Side-chain changes in a minibinder against a PpiC domain-containing protein

The target is a PpiC domain-containing protein from Nitrospinota, and the sequence shown may be just one domain of it.

Target sequence: MASSRKVQIRHIVVAKEDVANLLKETIEAVSGEVPRVKMLMRLAEKYSLCKSKDEGGNLGWLDLNWEDFSPGSFSSPSQEYFTFDNHEFEAHLRAEGKRQALNKGVVYGPVETPQGRHIFMIAQENITHRL

Starting minibinder: EEEEEEEEEEEEEEDEEEEEIIEEKIKELAKIIKLLESILEKMRGKLSPDTLKFAEDFLEELMFIRAVAKVELALRRLKRQ

Structure prediction before any mutation:
């Protein structure tokens, strides 16, 4: 493991897949990474079923290259990144990170969990190289 | 009783008329968005940074408004099922 990649995840959770697809298409129509994140944040504030809606869908930071998951590793000390249940969604994120690269500027989903349909983006990343 | 069926039919007609209005709004916004995108593409190198920022923000606002209308329409149609 030569590097560590930490990513900030923002998401929207809705009950219906059709609504999730409409929101995803809207974000994808916007040009540019920063404008897409801005659009996702606005749509999250209006439609998301998750408490993270109050922070534009912010779920905090996750280390994608770290195989041993610890509840504390997906955190910012100054932020509460909670939904009523994020564990299944976090498992999806780690599985996708192992299967293929997750990139900034790309809208992912819908992912189905007991909480609904999730669409998400990497809003920020921090890459640390270790020798 | 026959009156409940007549009242329900009248309510359904009003819902369909409202959906048609929303659908027309979605179509008109798509035309405006397409026009603005075309104008911005042609004028990008000719606009001041402040004017470009304002135009891009306005375009994004229209996209948001259209998305809200599309979600509203989808939710109304789901309620009729």
């Amino acid at each position: 493991m030569a590097s560590s990649r930490k990513v900030q995840i923002r998401h929207i959770v809705v009950a219906k897949e059709d609504v999730a697809n409409l929101l995803k298409e809207t974000i994808e129509a916007v040009s540019g990474e920063v404008p897409r994140v801005k659009m996702l944040m606005r749509l999250a504030e209006k439609y998301s079923l998750c408490k993270s809606k109050d922070e534009g869908g912010n779920l905090g930071w996750l280390d994608l290259n770290w195989e041993d998951f610890s509840p504390g590793s997906f955190s910012s000390p100054s932020q509460e990144y909670f939904t009523f249940d994020n564990h299944e969604f976090e498992a999806h994120l780690r599985a996708e990170g192992k299967r293929q690269a997750l990139n900034k500027g790309v809208v992912y989903g819908p992912v189905e969990t007991p909480q609904g349909r999730h669409i998400f983006m990497i809003a920020q990343e921090n890459i640390t190289h270790r020798l | 009783e026959e009156e409940e069926e007549e009242e329900e039919e009248e309510e359904e007609e009003e819902d369909e008329e409202e959906e048609e209005i929303i659908e027309e709004k979605i179509k008109e916004l798509a035309k405006i968005i397409k026009l603005l995108e075309s104008i911005l593409e042609k004028m990008r190198g000719k606009l001041s940074p402040d004017t470009l920022k304002f135009a891009e923000d306005f375009l994004e606002e229209l996209m948001f408004i259209r998305a809200v209308a599309k979600v509203e329409l989808a939710l109304r149609r789901l309620k009729r099922q």

All structures here are computed, and every statement about binding is a prediction from a modeled interface, not a measurement.

Round 1. Following V71S, the binder is predicted to bind the target far less tightly than the starting design, which remains the incumbent. Val71 sits in the binder's second helix and rests against the target's Val19 and Tyr47. With serine there, the model finds no reliable way to place the binder on the target. Serine is smaller and polar, so the likely cause is the loss of a nonpolar fit between an aliphatic side chain and an aromatic ring.

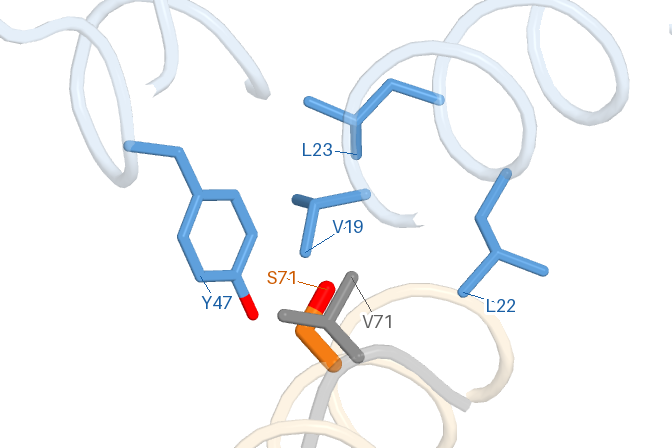
V71S laid onto the earlier design's pose near target Val19, Leu22, Leu23 and Tyr47, with the old side chain in gray, the new one in orange and the target's residues in blue. These views use one predicted model apiece and draw its polar contacts as dashes; the discussion ignores those that don't recur across predictions.

Round 2. Under A67Y, predicted affinity for the target goes down sharply, and the change is discarded. Ala67, one helical turn from Val71 on the binder, lies against the target's Thr26. The tyrosine variant has no trustworthy bound arrangement, so its contacts cannot be read. An alanine that already reaches the target suggests a close approach between the two helices, probably too close to admit an aromatic ring.

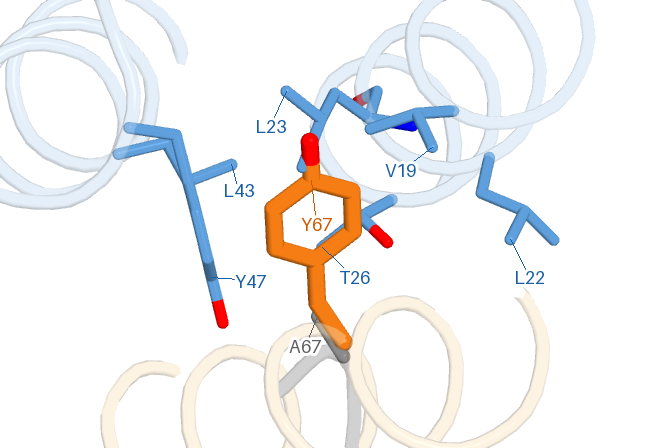
A67Y laid onto the earlier design's pose, with target Thr26 and the nearby Val19, Leu22, Leu23, Leu43 and Tyr47.

Round 3. The predicted effect of F64Y on binding, judged against the incumbent, is neutral, so phenylalanine stays. Phe64, in the binder's second helix, nestles against the target's Met39, Arg42 and Leu43, and tyrosine meets the same residues. Methionine and leucine make good partners for a ring, as can the hydrocarbon stem of arginine. The added hydroxyl seems to be accommodated without contributing anything.

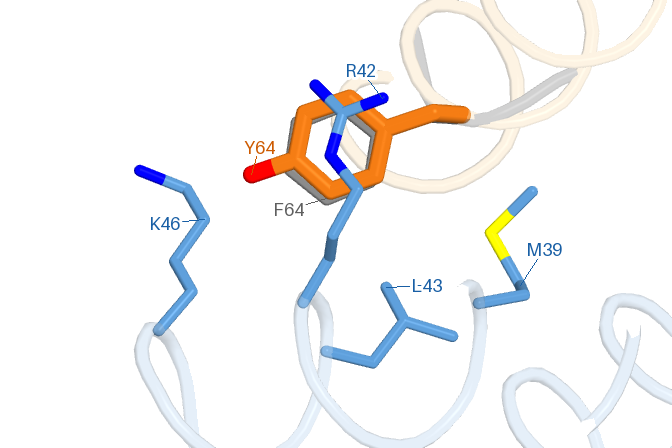
F64Y beside target Met39, Arg42, Leu43 and Lys46.

Round 4. Following V68F, the binder is expected to hold the target much less tightly, and the incumbent stands. The binder's Val68 leans on the target's Lys46. Phenylalanine keeps that contact and also reaches Met39, Arg42 and Leu43, the surface Phe64 already occupies. Binder Phe64 gives up Leu43 and picks up Lys38, Val71 trades Val19 for Leu23, and Met63 loses target Val30. The new ring appears to crowd its neighbor and shift the helix, showing how a residue can gain contacts at the expense of the whole interface.

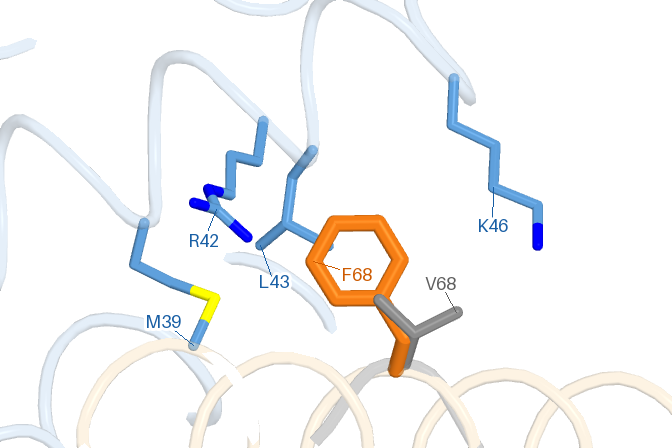
V68F with the old binder laid onto the new pose, near target Met39, Arg42, Leu43 and Lys46.

Round 5. Under F64N, computed affinity falls steeply, and the variant is dropped. The binder loses the ring that covers the target's Met39, Arg42 and Leu43, and no dependable pose emerges. Asparagine offers only a short polar amide to this largely nonpolar patch. Since tyrosine is tolerated here, the trouble is probably the missing ring surface more than the mere presence of a polar group.

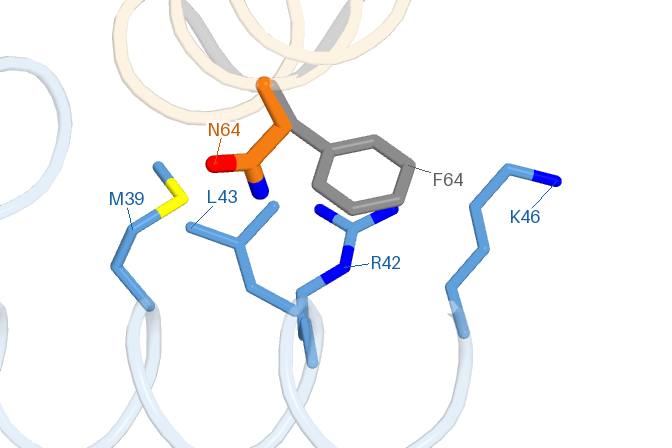
F64N laid onto the earlier design's pose, near target Met39, Arg42, Leu43 and Lys46.

Round 6. The effect of F58R on modeled binding is an improvement, and this variant becomes the incumbent. Position 58 lies in the binder's second helix, but neither phenylalanine nor arginine makes lasting contact with the target, so the contacts do not explain the gain. Arginine may suit the binder's own surface better or alter its charge balance, though that is conjecture.

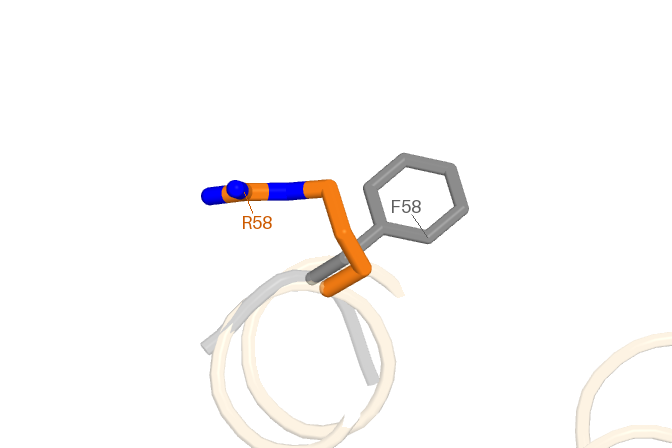
F58R, with no target residue close enough to be drawn.

Round 7. Following F64Y, now made on the Arg58 background, the binder is predicted to bind about as tightly as the incumbent, which keeps Phe64. Tyrosine again takes over the contacts with the target's Met39, Arg42 and Leu43. Seeing the same result on both backgrounds supports the idea that the six-membered ring is what counts at this position.

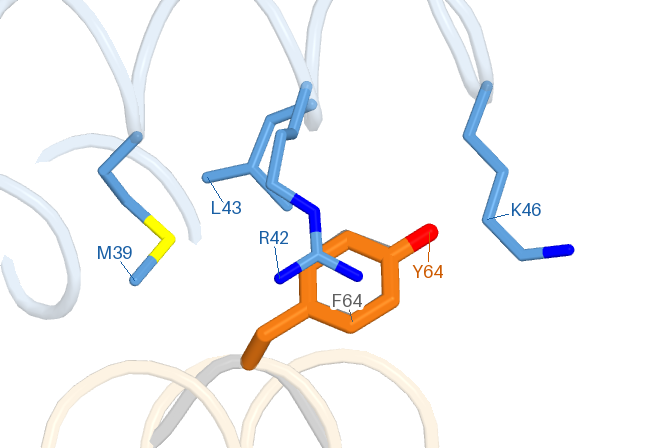
F64Y on the Arg58 background, beside target Met39, Arg42, Leu43 and Lys46.

Round 8. Under L78P, predicted affinity holds steady, and the change is not kept. Leu78, near the end of the binder's second helix, lies along Lys16 in a target loop, whereas proline only grazes it. Proline lacks the backbone NH that a helix needs for hydrogen bonding, but this close to the terminus there may be little structure to disturb. The result also suggests that leucine's contact with Lys16 is worth little.

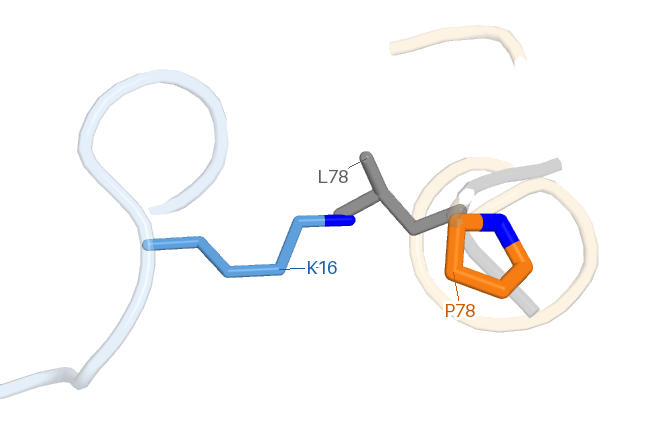
L78P beside target Lys16.

Round 9. The computed effect of D57S on binding is neutral, leaving the incumbent unchanged. In the starting design, Asp57 of the binder's second helix forms a salt bridge with the target's Lys38, but in the incumbent it only brushes that lysine. Serine removes the charge and makes no persistent contact. A charge pair that comes and goes between similar designs is probably not doing much to hold the complex together.

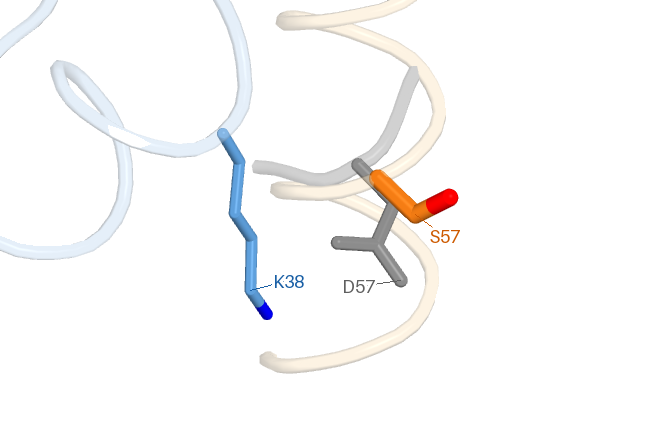
D57S near target Lys38.

Round 10. Following V71T, the binder is predicted to bind far more weakly, so Val71 is retained. Threonine has nearly the shape of valine, with a hydroxyl in place of one methyl group. It still touches the target's Tyr47 but no longer engages Val19. Taken with the serine result, this points to a site that needs a nonpolar side chain: matching the size is not enough, perhaps because a hydroxyl sheds water here and gets little in return.

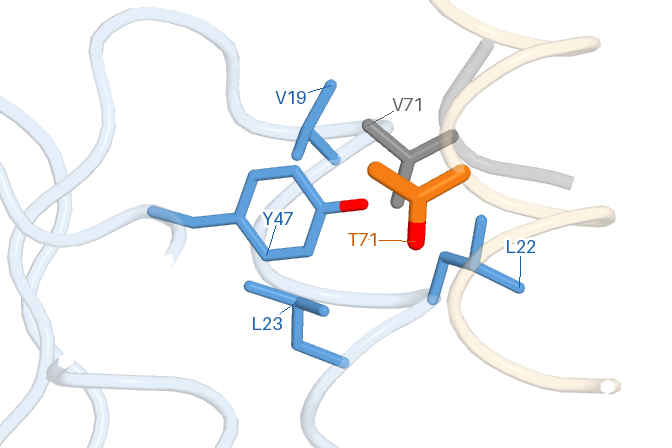
V71T among target Val19, Leu22, Leu23 and Tyr47.

Round 11. Under F64W, modeled affinity goes down by a wide margin, and the incumbent stays. Tryptophan keeps the contacts with the target's Met39, Arg42 and Leu43 and extends to Lys46, but the rest of the binder's helix resettles. Met63 leaves target Val30, Val68 leaves Lys46, and Ala67 moves from Thr26 to Met39. New contacts from binder Val71 to Leu23, and a hydrogen bond from binder Glu72 to Tyr47, evidently do not compensate. With phenylalanine and tyrosine accepted and asparagine rejected, position 64 seems to need a ring, but the fused rings of tryptophan look too bulky.

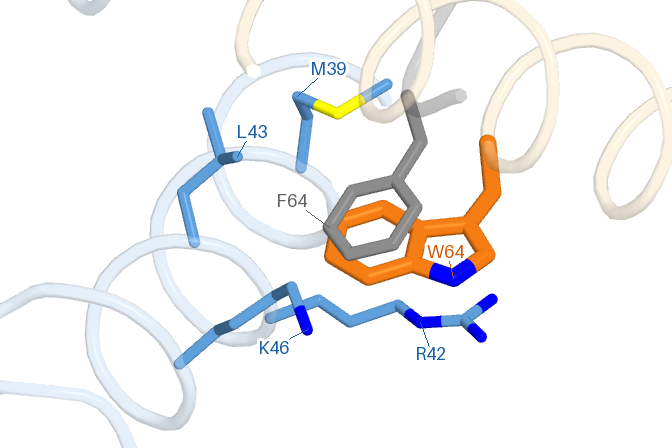
F64W beside target Met39, Arg42, Leu43 and Lys46.

Round 12. The predicted effect of L78H, judged against the incumbent, is an improvement, and His78 is carried forward with Arg58. Like leucine, histidine lies against the target's Lys16, and it adds a hydrogen bond to the target's Asp18. Its ring can rest along the lysine's hydrocarbon chain while a ring NH donates to the carboxylate. Because proline loosens the Lys16 contact at no apparent cost, the new hydrogen bond is the likelier source of the gain.

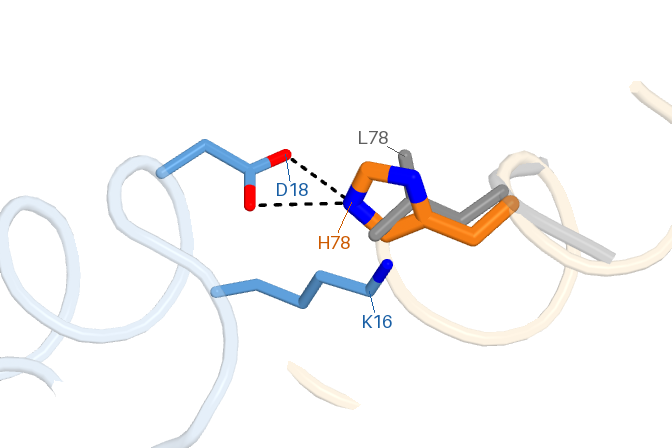
L78H beside target Lys16 and Asp18.

Round 13. Following A74I, the binder is expected to bind about as tightly as the incumbent, and alanine stays. Ala74, in the binder's second helix, only skims the target's Asp18, Val19 and Leu22, while isoleucine makes fuller contact with Asp18 and Leu22. There is apparently more room here than at position 67, but filling it brings no predicted benefit. Any gain against the leucine may be offset by covering a charged aspartate with a nonpolar group.

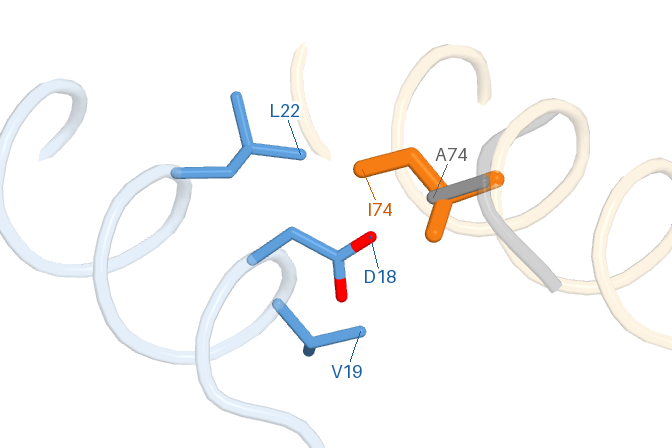
A74I near target Asp18, Val19 and Leu22.

Round 14. Under E60H, computed affinity is essentially unchanged, and the variant is set aside. Glu60 of the binder's second helix forms a salt bridge with the target's Lys38 in the starting design, but by now it has only glancing contact with Val30, Pro35, Lys38 and Met39. Histidine settles against Val30 and Pro35. Either the lost charge and the added contact cancel out, or neither matters much at this edge of the interface.

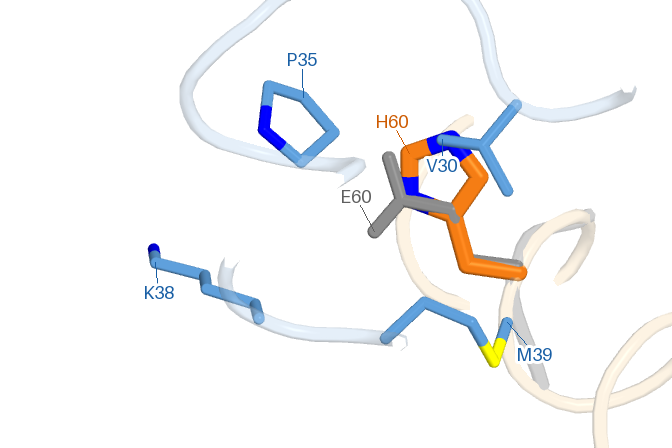
E60H near target Val30, Pro35, Lys38 and Met39.

Round 15. The effect of M63R on predicted binding is a large reduction, so the incumbent keeps methionine. Met63, in the binder's second helix, covers the target's Ala29 and Val30 where a helix gives way to a loop. Arginine abandons both and makes only faint contact with Met39. Farther along the binder, Val71 swaps target Val19 for Leu23, Glu72 gains a hydrogen bond to Tyr47, and His78 loses its bond to Asp18. A charged tip seems ill suited to this small nonpolar patch, and the disturbance appears to travel along the helix.

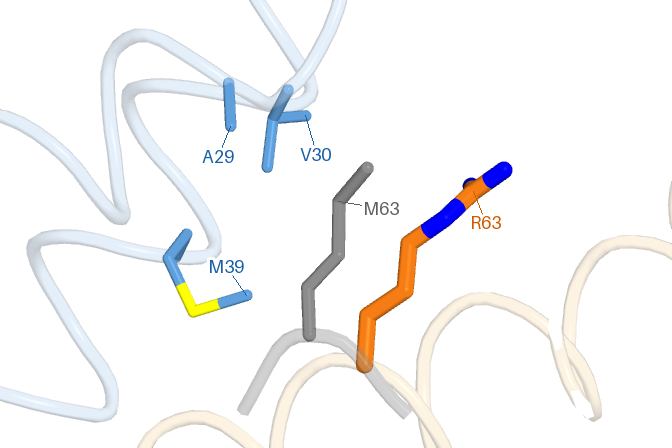
M63R near target Ala29, Val30 and Met39.

Round 16. Following E24A, the binder is predicted to bind as tightly as the incumbent, and the change is not adopted. Position 24 lies in the binder's first helix, and neither glutamate nor alanine has a stable contact with the target. Both residues sit comfortably in helices, and this particular charge appears unimportant to the interface.

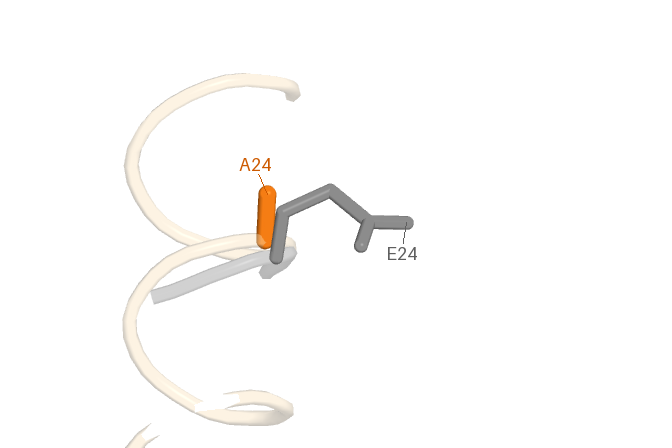
E24A, with no target residue near enough to be shown.

The best design overall is F58R+L78H. It is predicted to bind far better than the starting design, and its interface is modeled with confidence.

Final minibinder: EEEEEEEEEEEEEEDEEEEEIIEEKIKELAKIIKLLESILEKMRGKLSPDTLKFAEDRLEELMFIRAVAKVELALRRHKRQ

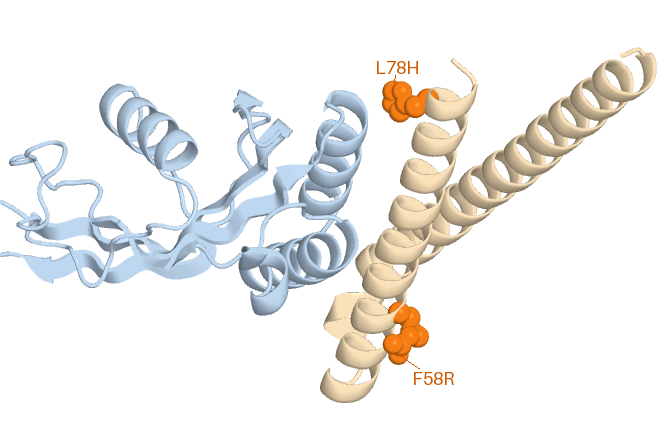
The whole final complex, with the target in pale blue, the binder in pale orange and the side chains that differ from the start as orange spheres.

The predictions favor a binder that lays one helix across the target with a closely fitted, mostly nonpolar face. Binder position 63 suits methionine against the target's Ala29 and Val30, and position 64 wants phenylalanine or tyrosine against Met39, Arg42 and Leu43. Position 67 does best as a small alanine facing Thr26, position 68 as a compact valine by Lys46, and position 71 as a nonpolar valine against Val19 and Tyr47. The binder's Glu61 also forms a salt bridge with target Arg42, and its Lys70 rests on target Leu22, though neither is tested by a change.

The predicted gains lie outside this core. Histidine at binder position 78 is favored, probably because it hydrogen bonds to the target's Asp18 while staying against Lys16, and arginine at 58 is favored for reasons the contacts do not reveal. Binder positions 24, 57, 60 and 74 tolerate the substitutions tried. What the predictions warn against is extra bulk in the core, such as tryptophan at 64 or aromatic rings at 67 and 68, and polar or charged replacements for its nonpolar side chains, such as arginine at 63, asparagine at 64, or serine or threonine at 71.